Side-chain preferences of a nanobody modelled against dihydroorotate dehydrogenase

The starting design was a 117-residue nanobody that sat with all three CDR loops against strands and neighbouring loops of dihydroorotate dehydrogenase. All structures and shifts in binding were predictions, not measurements.

Target sequence: MSKLSLIYVTVANLDEAKKIAKFLVTEKKVACANILPGATSIYHWEGKLEETTECVLIAKTKTSLVDDVITVVKKLHSYSCPCIVSLSIDNGNPDFLAWIEKETIKN

Starting design: QVQLVESGGGLVQAGGSLRLSCAASGITFSLATMAWYRQDPGKQRALVARIKSDGSILYDDSVKGRFTISRDNAKNTVHLQMNSLKPEDTAVYYCNAIGWFSSLEYWGQGTQVTVSS

Computed backbone of the complex, before any changes:
Amino acid sequence: MSKLSLIYVTVANLDEAKKIAKFLVTEKKVACANILPGATSIYHWEGKLEETTECVLIAKTKTSLVDDVITVVKKLHSYSCPCIVSLSIDNGNPDFLAWIEKETIKN
Amino acid sequence: QVQLVESGGGLVQAGGSLRLSCAASGITFSLATMAWYRQDPGKQRALVARIKSDGSILYDDSVKGRFTISRDNAKNTVHLQMNSLKPEDTAVYYCNAIGWFSSLEYWGQGTQVTVSS
């Protein structure tokens, strides 16, 4: 069983998030992606506490594809330094985990 | 306070050229993604060209080979060189800046480009 990862991405808006997700799934770099609109982002920037709205994109793929996904998302993303991070999938529904491996390209 | 001020719009005959400029202040310009959008009446703004802090560029397919985006980090300006203009290029063009890692986003007031046949 290949090791699997979630990839967590923040995206400026829904249209951009959809474009990135569709590209990744179409190219079979990820098995699937969820887009959660309406995230409130709170952070300090240039000495001010900022509050903005973003989308969260969560993709599921093989760990071996994570670096390729990061490279592709950076190209497609409007931010110069987007949040793109991965988390290990340690366990889950075995049928779903097998499906992730089946639906992603061999590298 | 962030300000984006466009200039260079106007009336031009088909086949002609215009150079749009956008002067930015109040941001760390070298870290921002800069872009030009256009808006047709009754439609949402559409990306024309984008240039990231690392110099990577994206063009809409309809303008490839005719338009060139560039940035001058020393002057905090972004430009759109518009060549071989067509009547369908007529629109209000907006300068846009988006943050380095977040959706903190700024817009200019827009400049009208009109291409007559």

Residues were numbered sequentially along each chain, not by an antibody scheme. CDR3 made most of the contact, with Trp100 and Phe101 against target Trp45 and positions 102 to 104 along the strands. CDR1 reached target Glu46, and CDR2 met the loop around target Ser80. This nanobody was the first working design, the best so far, from which each variant was made and against which it was judged.

The first variant combined L31N, W100S, S102V and L104N. Leu31 and Trp100 had rested on target Trp45, Ser102 on target Tyr43, and Leu104 on target Glu50 and Thr52. It ranked far lower and had no reliable pose. Lost hydrophobic packing was a plausible cause.

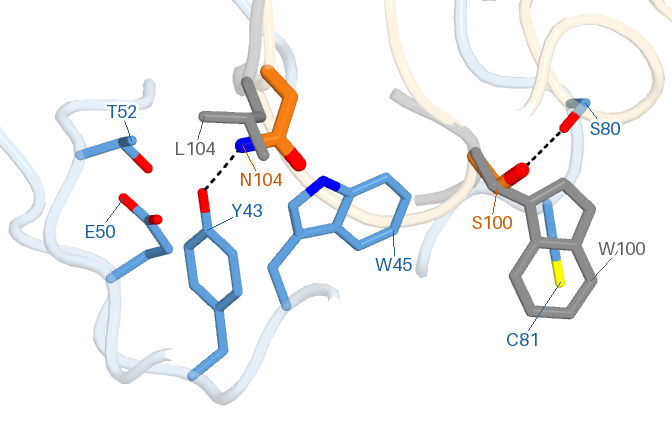
W100S and L104N near target Trp45, Glu50 and Cys81, with old side chains gray, new ones orange and target residues blue. Throughout, dashed lines are the polar contacts of just the one model drawn; the text counts only contacts that most of the models share.

Next came I27V, G99W and S103L. Ile27 and Gly99 had only grazed the target, whereas Ser103 had hydrogen-bonded to target Thr52, Thr53 and Tyr79. This was a much poorer predicted binder, with an uncertain placement. Added bulk and the missing hydroxyl may both have mattered.

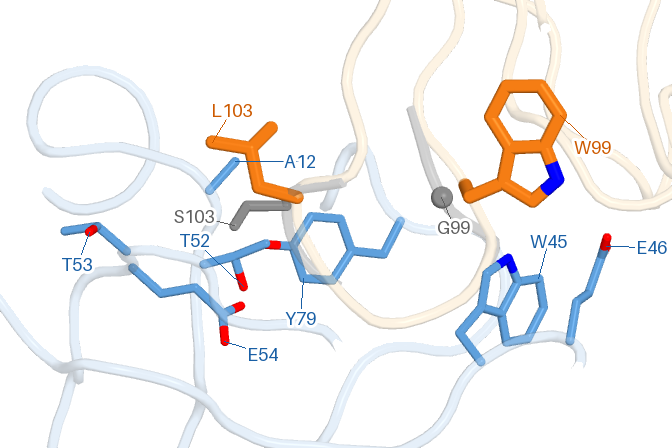
S103L and G99W near target Trp45, Thr52 and Tyr79.

T28I, W100H and F101M altered a hydrogen-bond partner of target Glu46 and both aromatic residues lying on target Trp45. The variant ranked far worse. Its contacts could not be trusted, but the smaller imidazole and flexible methionine probably covered less of the aromatic patch.

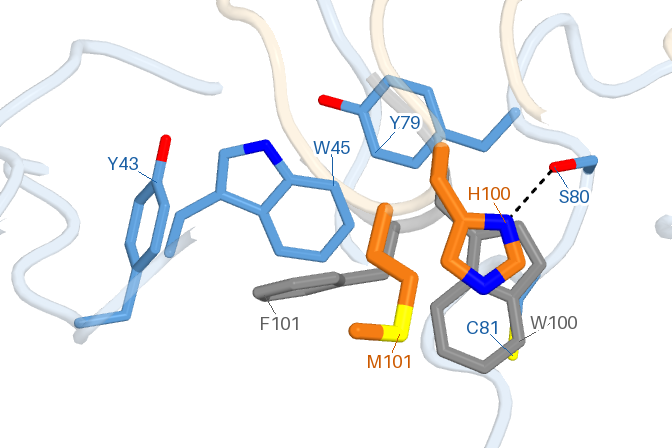
W100H and F101M beside target Tyr43, Trp45 and Cys81.

L31I, S53N and S103W replaced residues touching target Trp45, Ser80 and Thr52, respectively. Predicted binding fell sharply, and no dependable pose emerged. An indole may have been too large for the site of Ser103, although that change was not isolated.

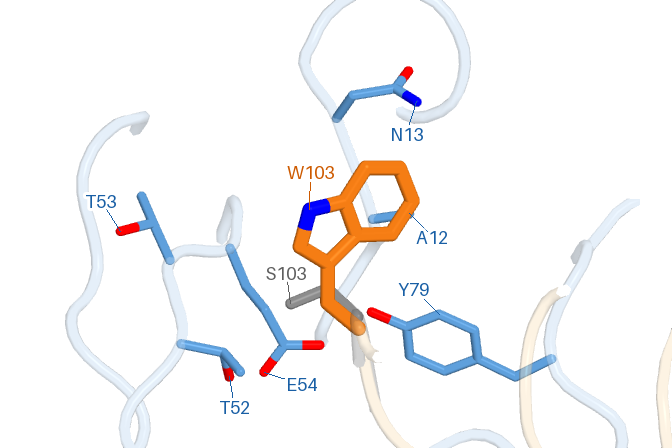
S103W among target Ala12, Thr52, Glu54 and Tyr79.

F101M was then made alone, removing the ring that lay on target Tyr43 and Trp45. It ranked lower. The pose was unresolved, but the result suggested that a flat ring suited these aromatic partners better than a flexible hydrophobic chain.

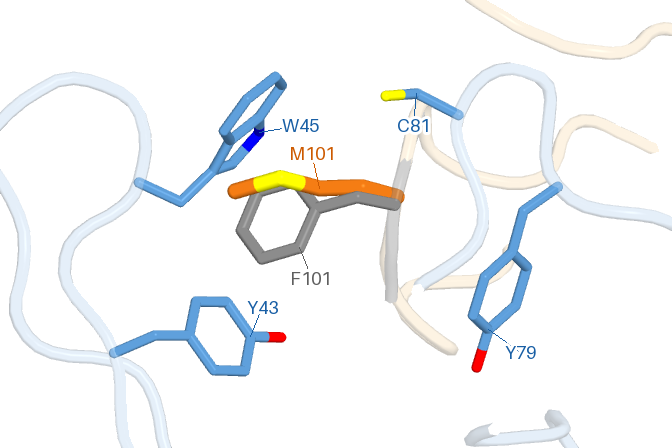
F101M beside target Tyr43 and Trp45.

T33E, R50N and S102R changed two residues touching target Ser78 and the serine bonded to target Tyr43. The variant was expected to be a much weaker binder. With three charges altered and no credible pose, the cause remained open.

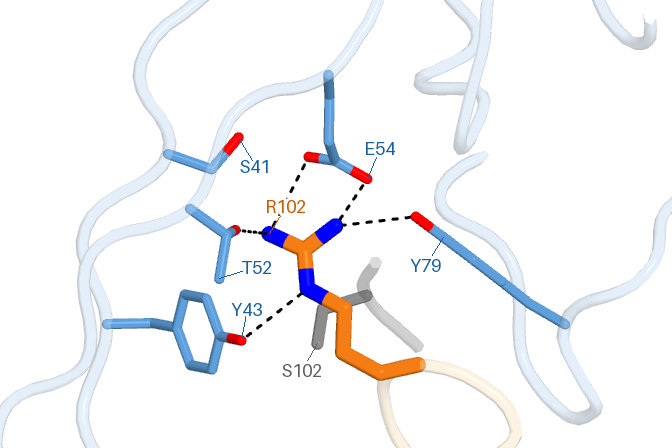
S102R near target Ser41, Tyr43 and Glu54.

A32N enlarged a CDR1 residue that had only brushed target Ser80. It ranked higher and became the working design. Asn32 was just as peripheral, so its own contacts did not explain the gain.

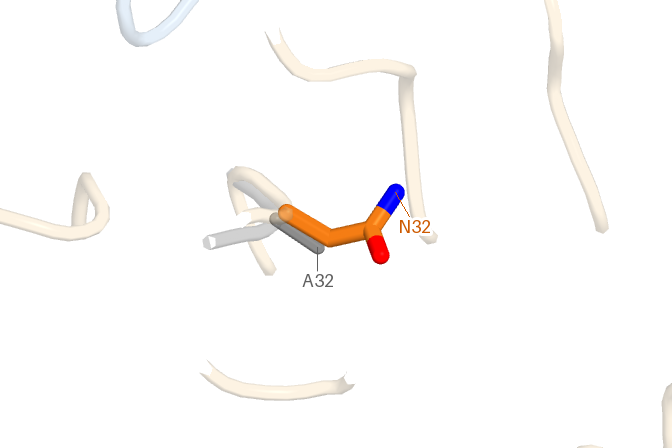
A32N, with no target residue close enough to be drawn.

L31F, I98Y, G99Q and S103A followed. Leu31 had touched target Trp45, Ile98 and Gly99 had lain by target Tyr79, and Ser103 had bonded to target Thr52. The combination ranked far lower and could not be placed reliably. Three larger residues may have crowded the interface as a hydroxyl was lost.

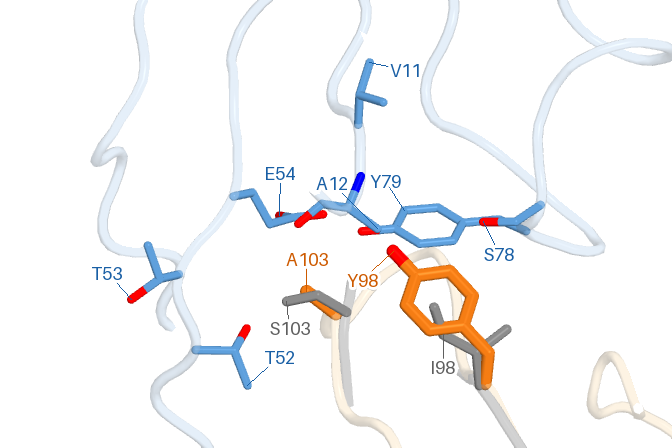
S103A and I98Y, overlaid on the earlier design's pose, near target Thr52 and Tyr79.

T28Q, L31M, F101S and S103D affected contacts with target Glu46, Trp45, Tyr43 and Thr52, in that order. A far poorer predicted binder resulted, its pose uncertain. Possible causes included losing the ring at 101 and placing a carboxylate near target Glu54.

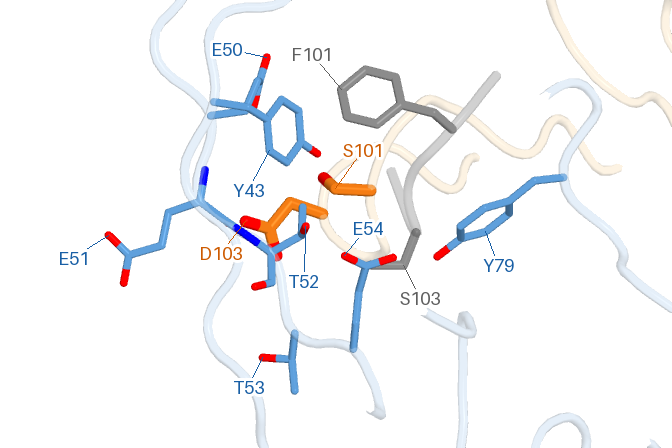
S103D and F101S, overlaid on the earlier design's pose, near target Tyr43 and Glu54.

S102K, S103N and L104R rewrote the stretch that touched target Tyr43, Thr52 and Glu50. The variant ranked much worse. No trustworthy structure was available to show why these longer side chains fared poorly here.

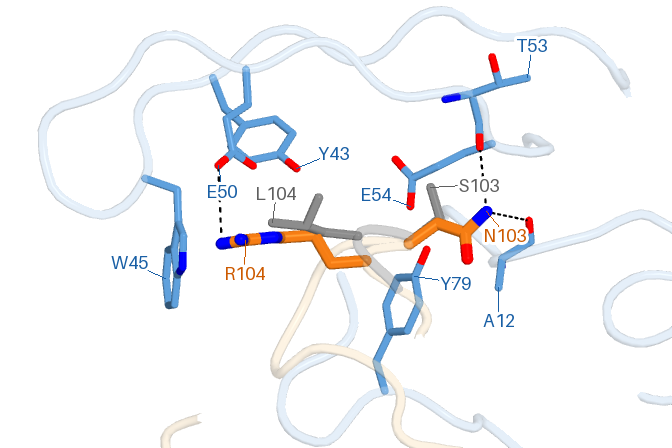
S103N and L104R near target Ala12, Glu50 and Glu54.

T33G, S53T and S103N changed two hydrogen-bond partners of target Ser80 and the serine bonded to target Thr52 and Thr53. This variant ranked better, and all three changes were carried forward. Gly33 gave up its predecessor's hydrogen bonds, and binder Thr28 and Arg50 also lost some. However, binder Thr53 added packing on target Ser80 while staying bonded to it, and Asn103 bonded to the backbone of target Ala12 and Thr53. The extra methyl group and longer-reaching amide may together have outweighed the losses.

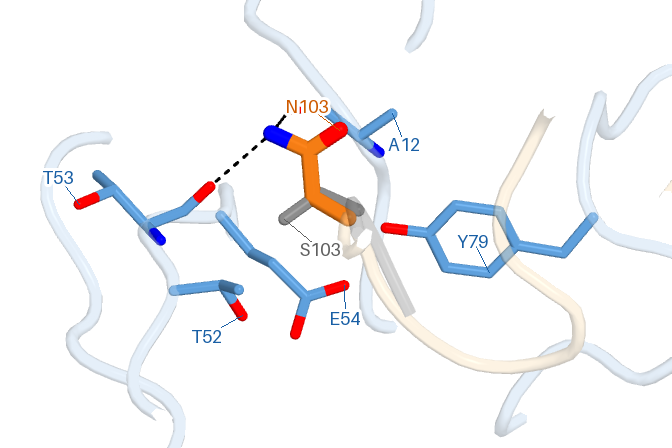
S103N among target Ala12, Thr53, Glu54 and Tyr79.

S102K alone replaced the serine that hydrogen-bonded to target Tyr43. It ranked far lower. Lys102 lay on target Tyr43 and Trp45 and formed a salt bridge with target Glu50, but the tyrosine hydrogen bond vanished. Binder Thr53 lost some contact with target Ser80, and Asn103 its bond to target Ala12. These losses apparently cost more than the salt bridge and new bonds from binder Arg50 and Gly99 returned.

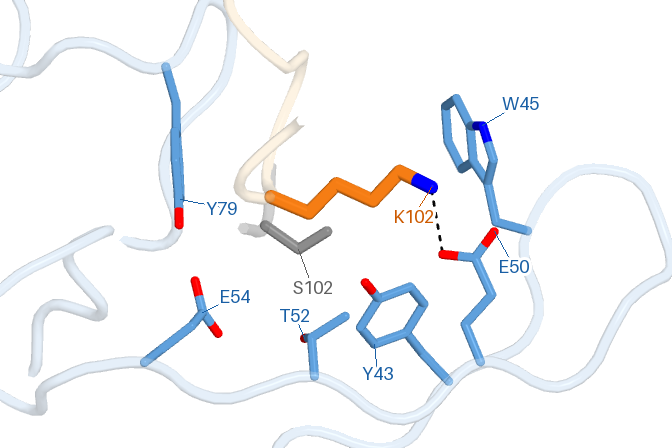
S102K near target Tyr43, Trp45 and Glu50.

I98V, F101L and L104S shortened side chains resting on target Ser78, Tyr43 and Glu50, respectively. Much weaker binding was predicted. The pose was indeterminate, though a reduced nonpolar surface on CDR3 offered a likely explanation.

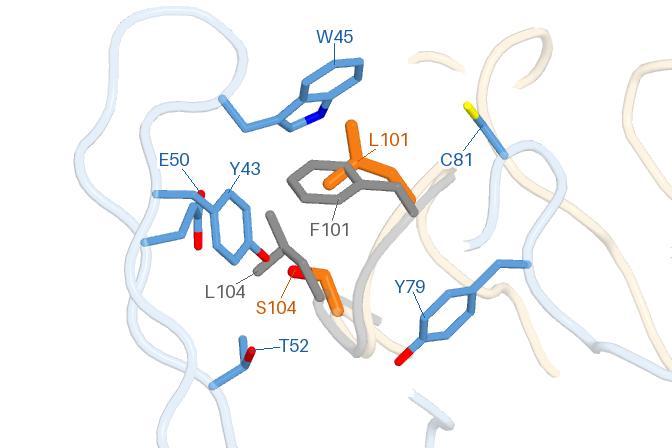
F101L and L104S near target Tyr43, Trp45 and Glu50.

R50K, G99Y, S102A and N103R came together. Arg50 and Gly99 had adjoined the target's Ser78 to Ser80 loop, while Ser102 and Asn103 had bonded to target Tyr43 and Ala12. The variant ranked far worse, without a reliable placement. Bulk at 99 and 103, or lost hydrogen bonds, could have been responsible.

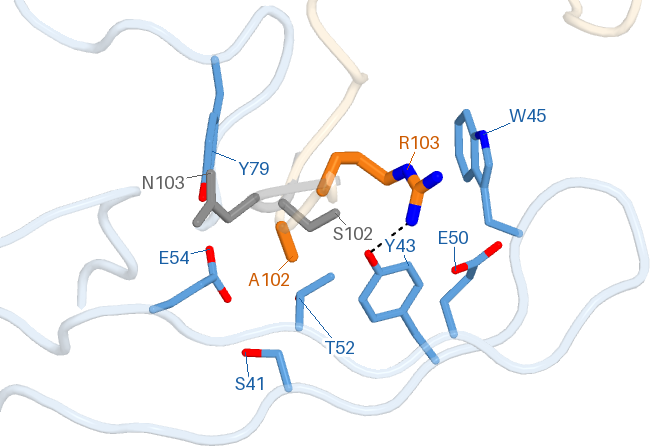
N103R and S102A near target Tyr43, Thr52 and Glu54.

L31P, G99R, F101Y and S102D altered three residues on the target's Tyr43 and Trp45 patch and the glycine skirting target Tyr79. This was a far poorer predicted binder, with no clear pose. Proline might have distorted CDR1, and aspartate might have been repelled by the target's glutamates.

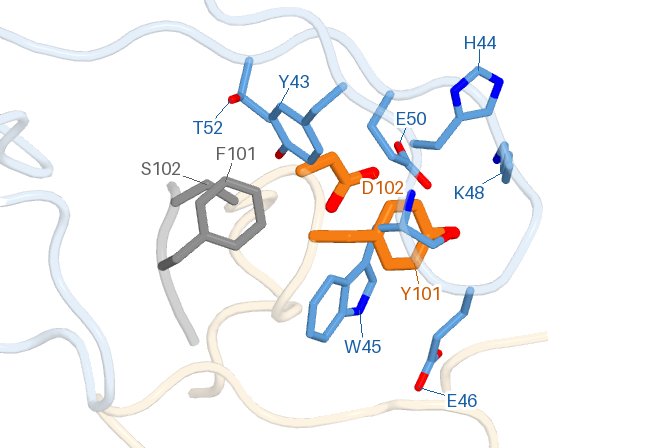
F101Y and S102D, overlaid on the earlier design's pose, near target Tyr43, Trp45 and Glu50.

N103T exchanged the amide bonded to the backbone of target Ala12 and Thr53. It ranked much lower. Thr103 retained only its main-chain bond to target Tyr79, suggesting that the short, branched side chain could not reach the same partners.

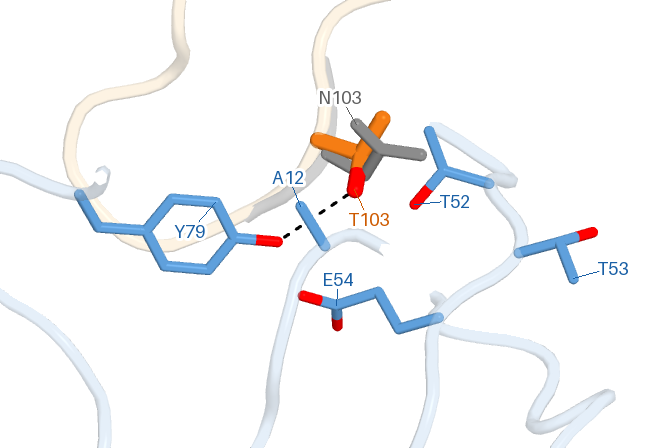
N103T among target Ala12, Thr53 and Tyr79.

L31K put lysine where leucine had rested on target Trp45. The ranking was essentially unchanged, and the working design stayed as it was. Lys31 still lay against the indole, its methylene groups presumably standing in for leucine.

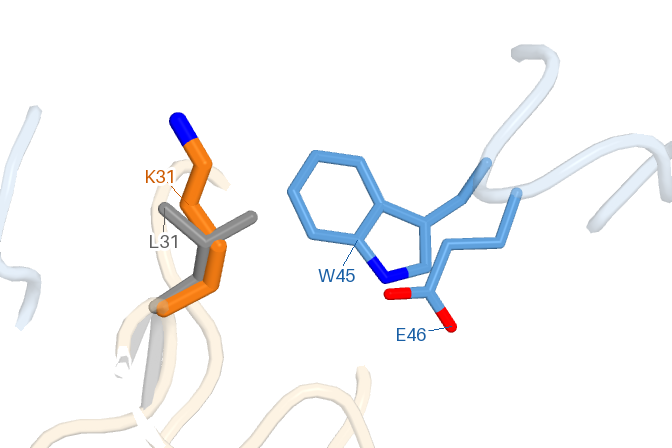
L31K beside target Trp45 and Glu46.

L31K was next combined with I98Q, S102K and L104R. The old residues had touched target Trp45, Ser78, Tyr43 and Glu50, respectively. The variant ranked higher and became the working design with all four changes. Lys31 stayed on target Trp45, and Gln98 touched target Ser78 and Tyr79. Lys102 hydrogen-bonded to target Ser41 and formed a salt bridge with target Glu54, while Arg104 lay across the aromatic patch and paired with target Glu50.

Introduced alone, Lys102 had taken that same Glu50, so Arg104 may have redirected it, giving each cation its own carboxylate. Yet both had appeared with Asn103 in an earlier variant that ranked much worse. Any benefit therefore seemed to depend on the accompanying residues at binder positions 31, 33, 53 or 98.

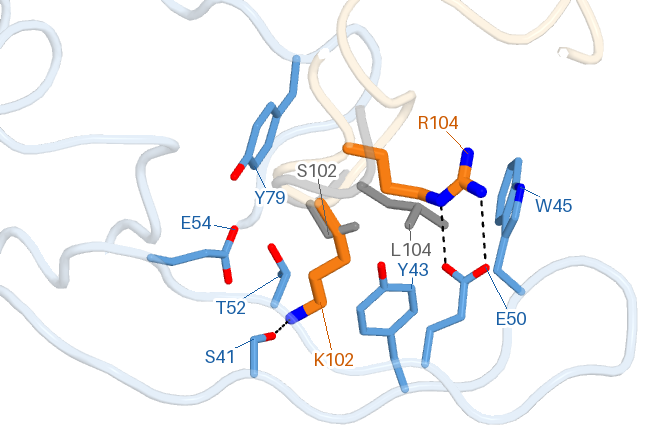
S102K and L104R near target Ser41, Tyr43, Glu50 and Glu54.

T28I, T53S, K102S and N103S replaced the threonine bonded to target Glu46 and restored serines at positions touching target Ser80, Glu54 and Ala12. The variant was expected to bind much more weakly. Ile28 still contacted target Glu46 and the serines made their original hydrogen bonds, but the salt bridge to target Glu54, the bond to target Ala12 and packing by binder residue 53 disappeared. These losses probably contributed jointly.

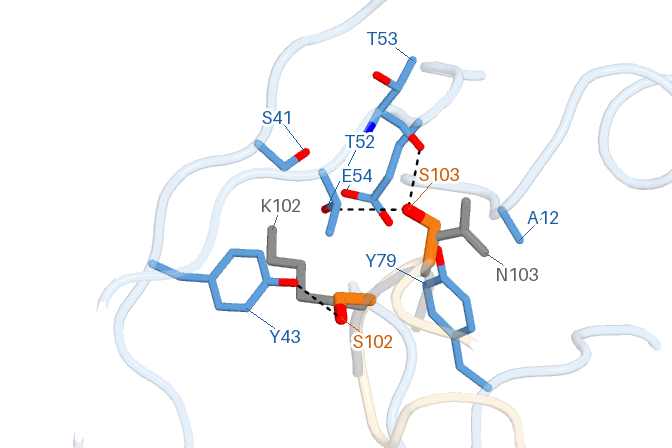
N103S and K102S near target Ala12, Ser41, Tyr43 and Glu54.

The best design overall carried L31K, A32N, T33G, S53T, I98Q, S102K, S103N and L104R. It ranked far higher than the start, and its interface was modelled with confidence.

Final design: QVQLVESGGGLVQAGGSLRLSCAASGITFSKNGMAWYRQDPGKQRALVARIKTDGSILYDDSVKGRFTISRDNAKNTVHLQMNSLKPEDTAVYYCNAQGWFKNREYWGQGTQVTVSS

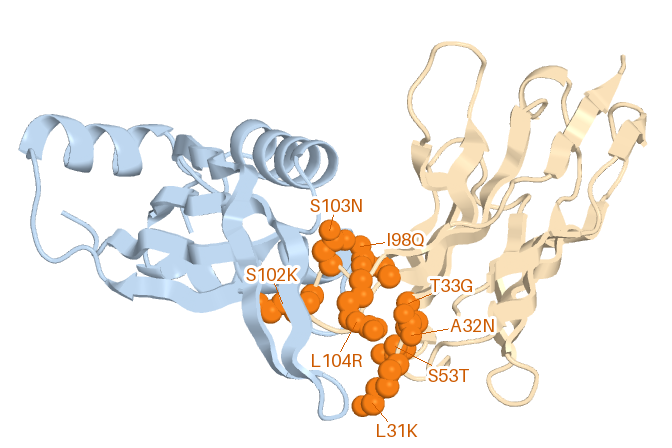
The final complex, with the target pale blue, the binder pale orange and side chains differing from the start as orange spheres.

The predictions favored an interface carried by binder positions 100 to 104. Trp100 and Phe101 supplied rings for the target's Tyr43, Trp45 and Cys81 surface, although only Phe101 was tested alone. Position 103 favored asparagine, whose amide reached the target backbone. Lysine at 102 and arginine at 104 complemented target Glu54 and Glu50, but were favored only together and alongside other changes. Around this core, binder Lys52 and Thr53 hydrogen-bonded to the target's Ser80 loop, asparagine was preferred to alanine at 32, and leucine or lysine served at 31. The predictions disfavored methionine at 101, threonine at 103 and a lone lysine at 102, as well as combinations that shrank the aromatic pair, enlarged Gly99 or brought acidic side chains toward the target's glutamates.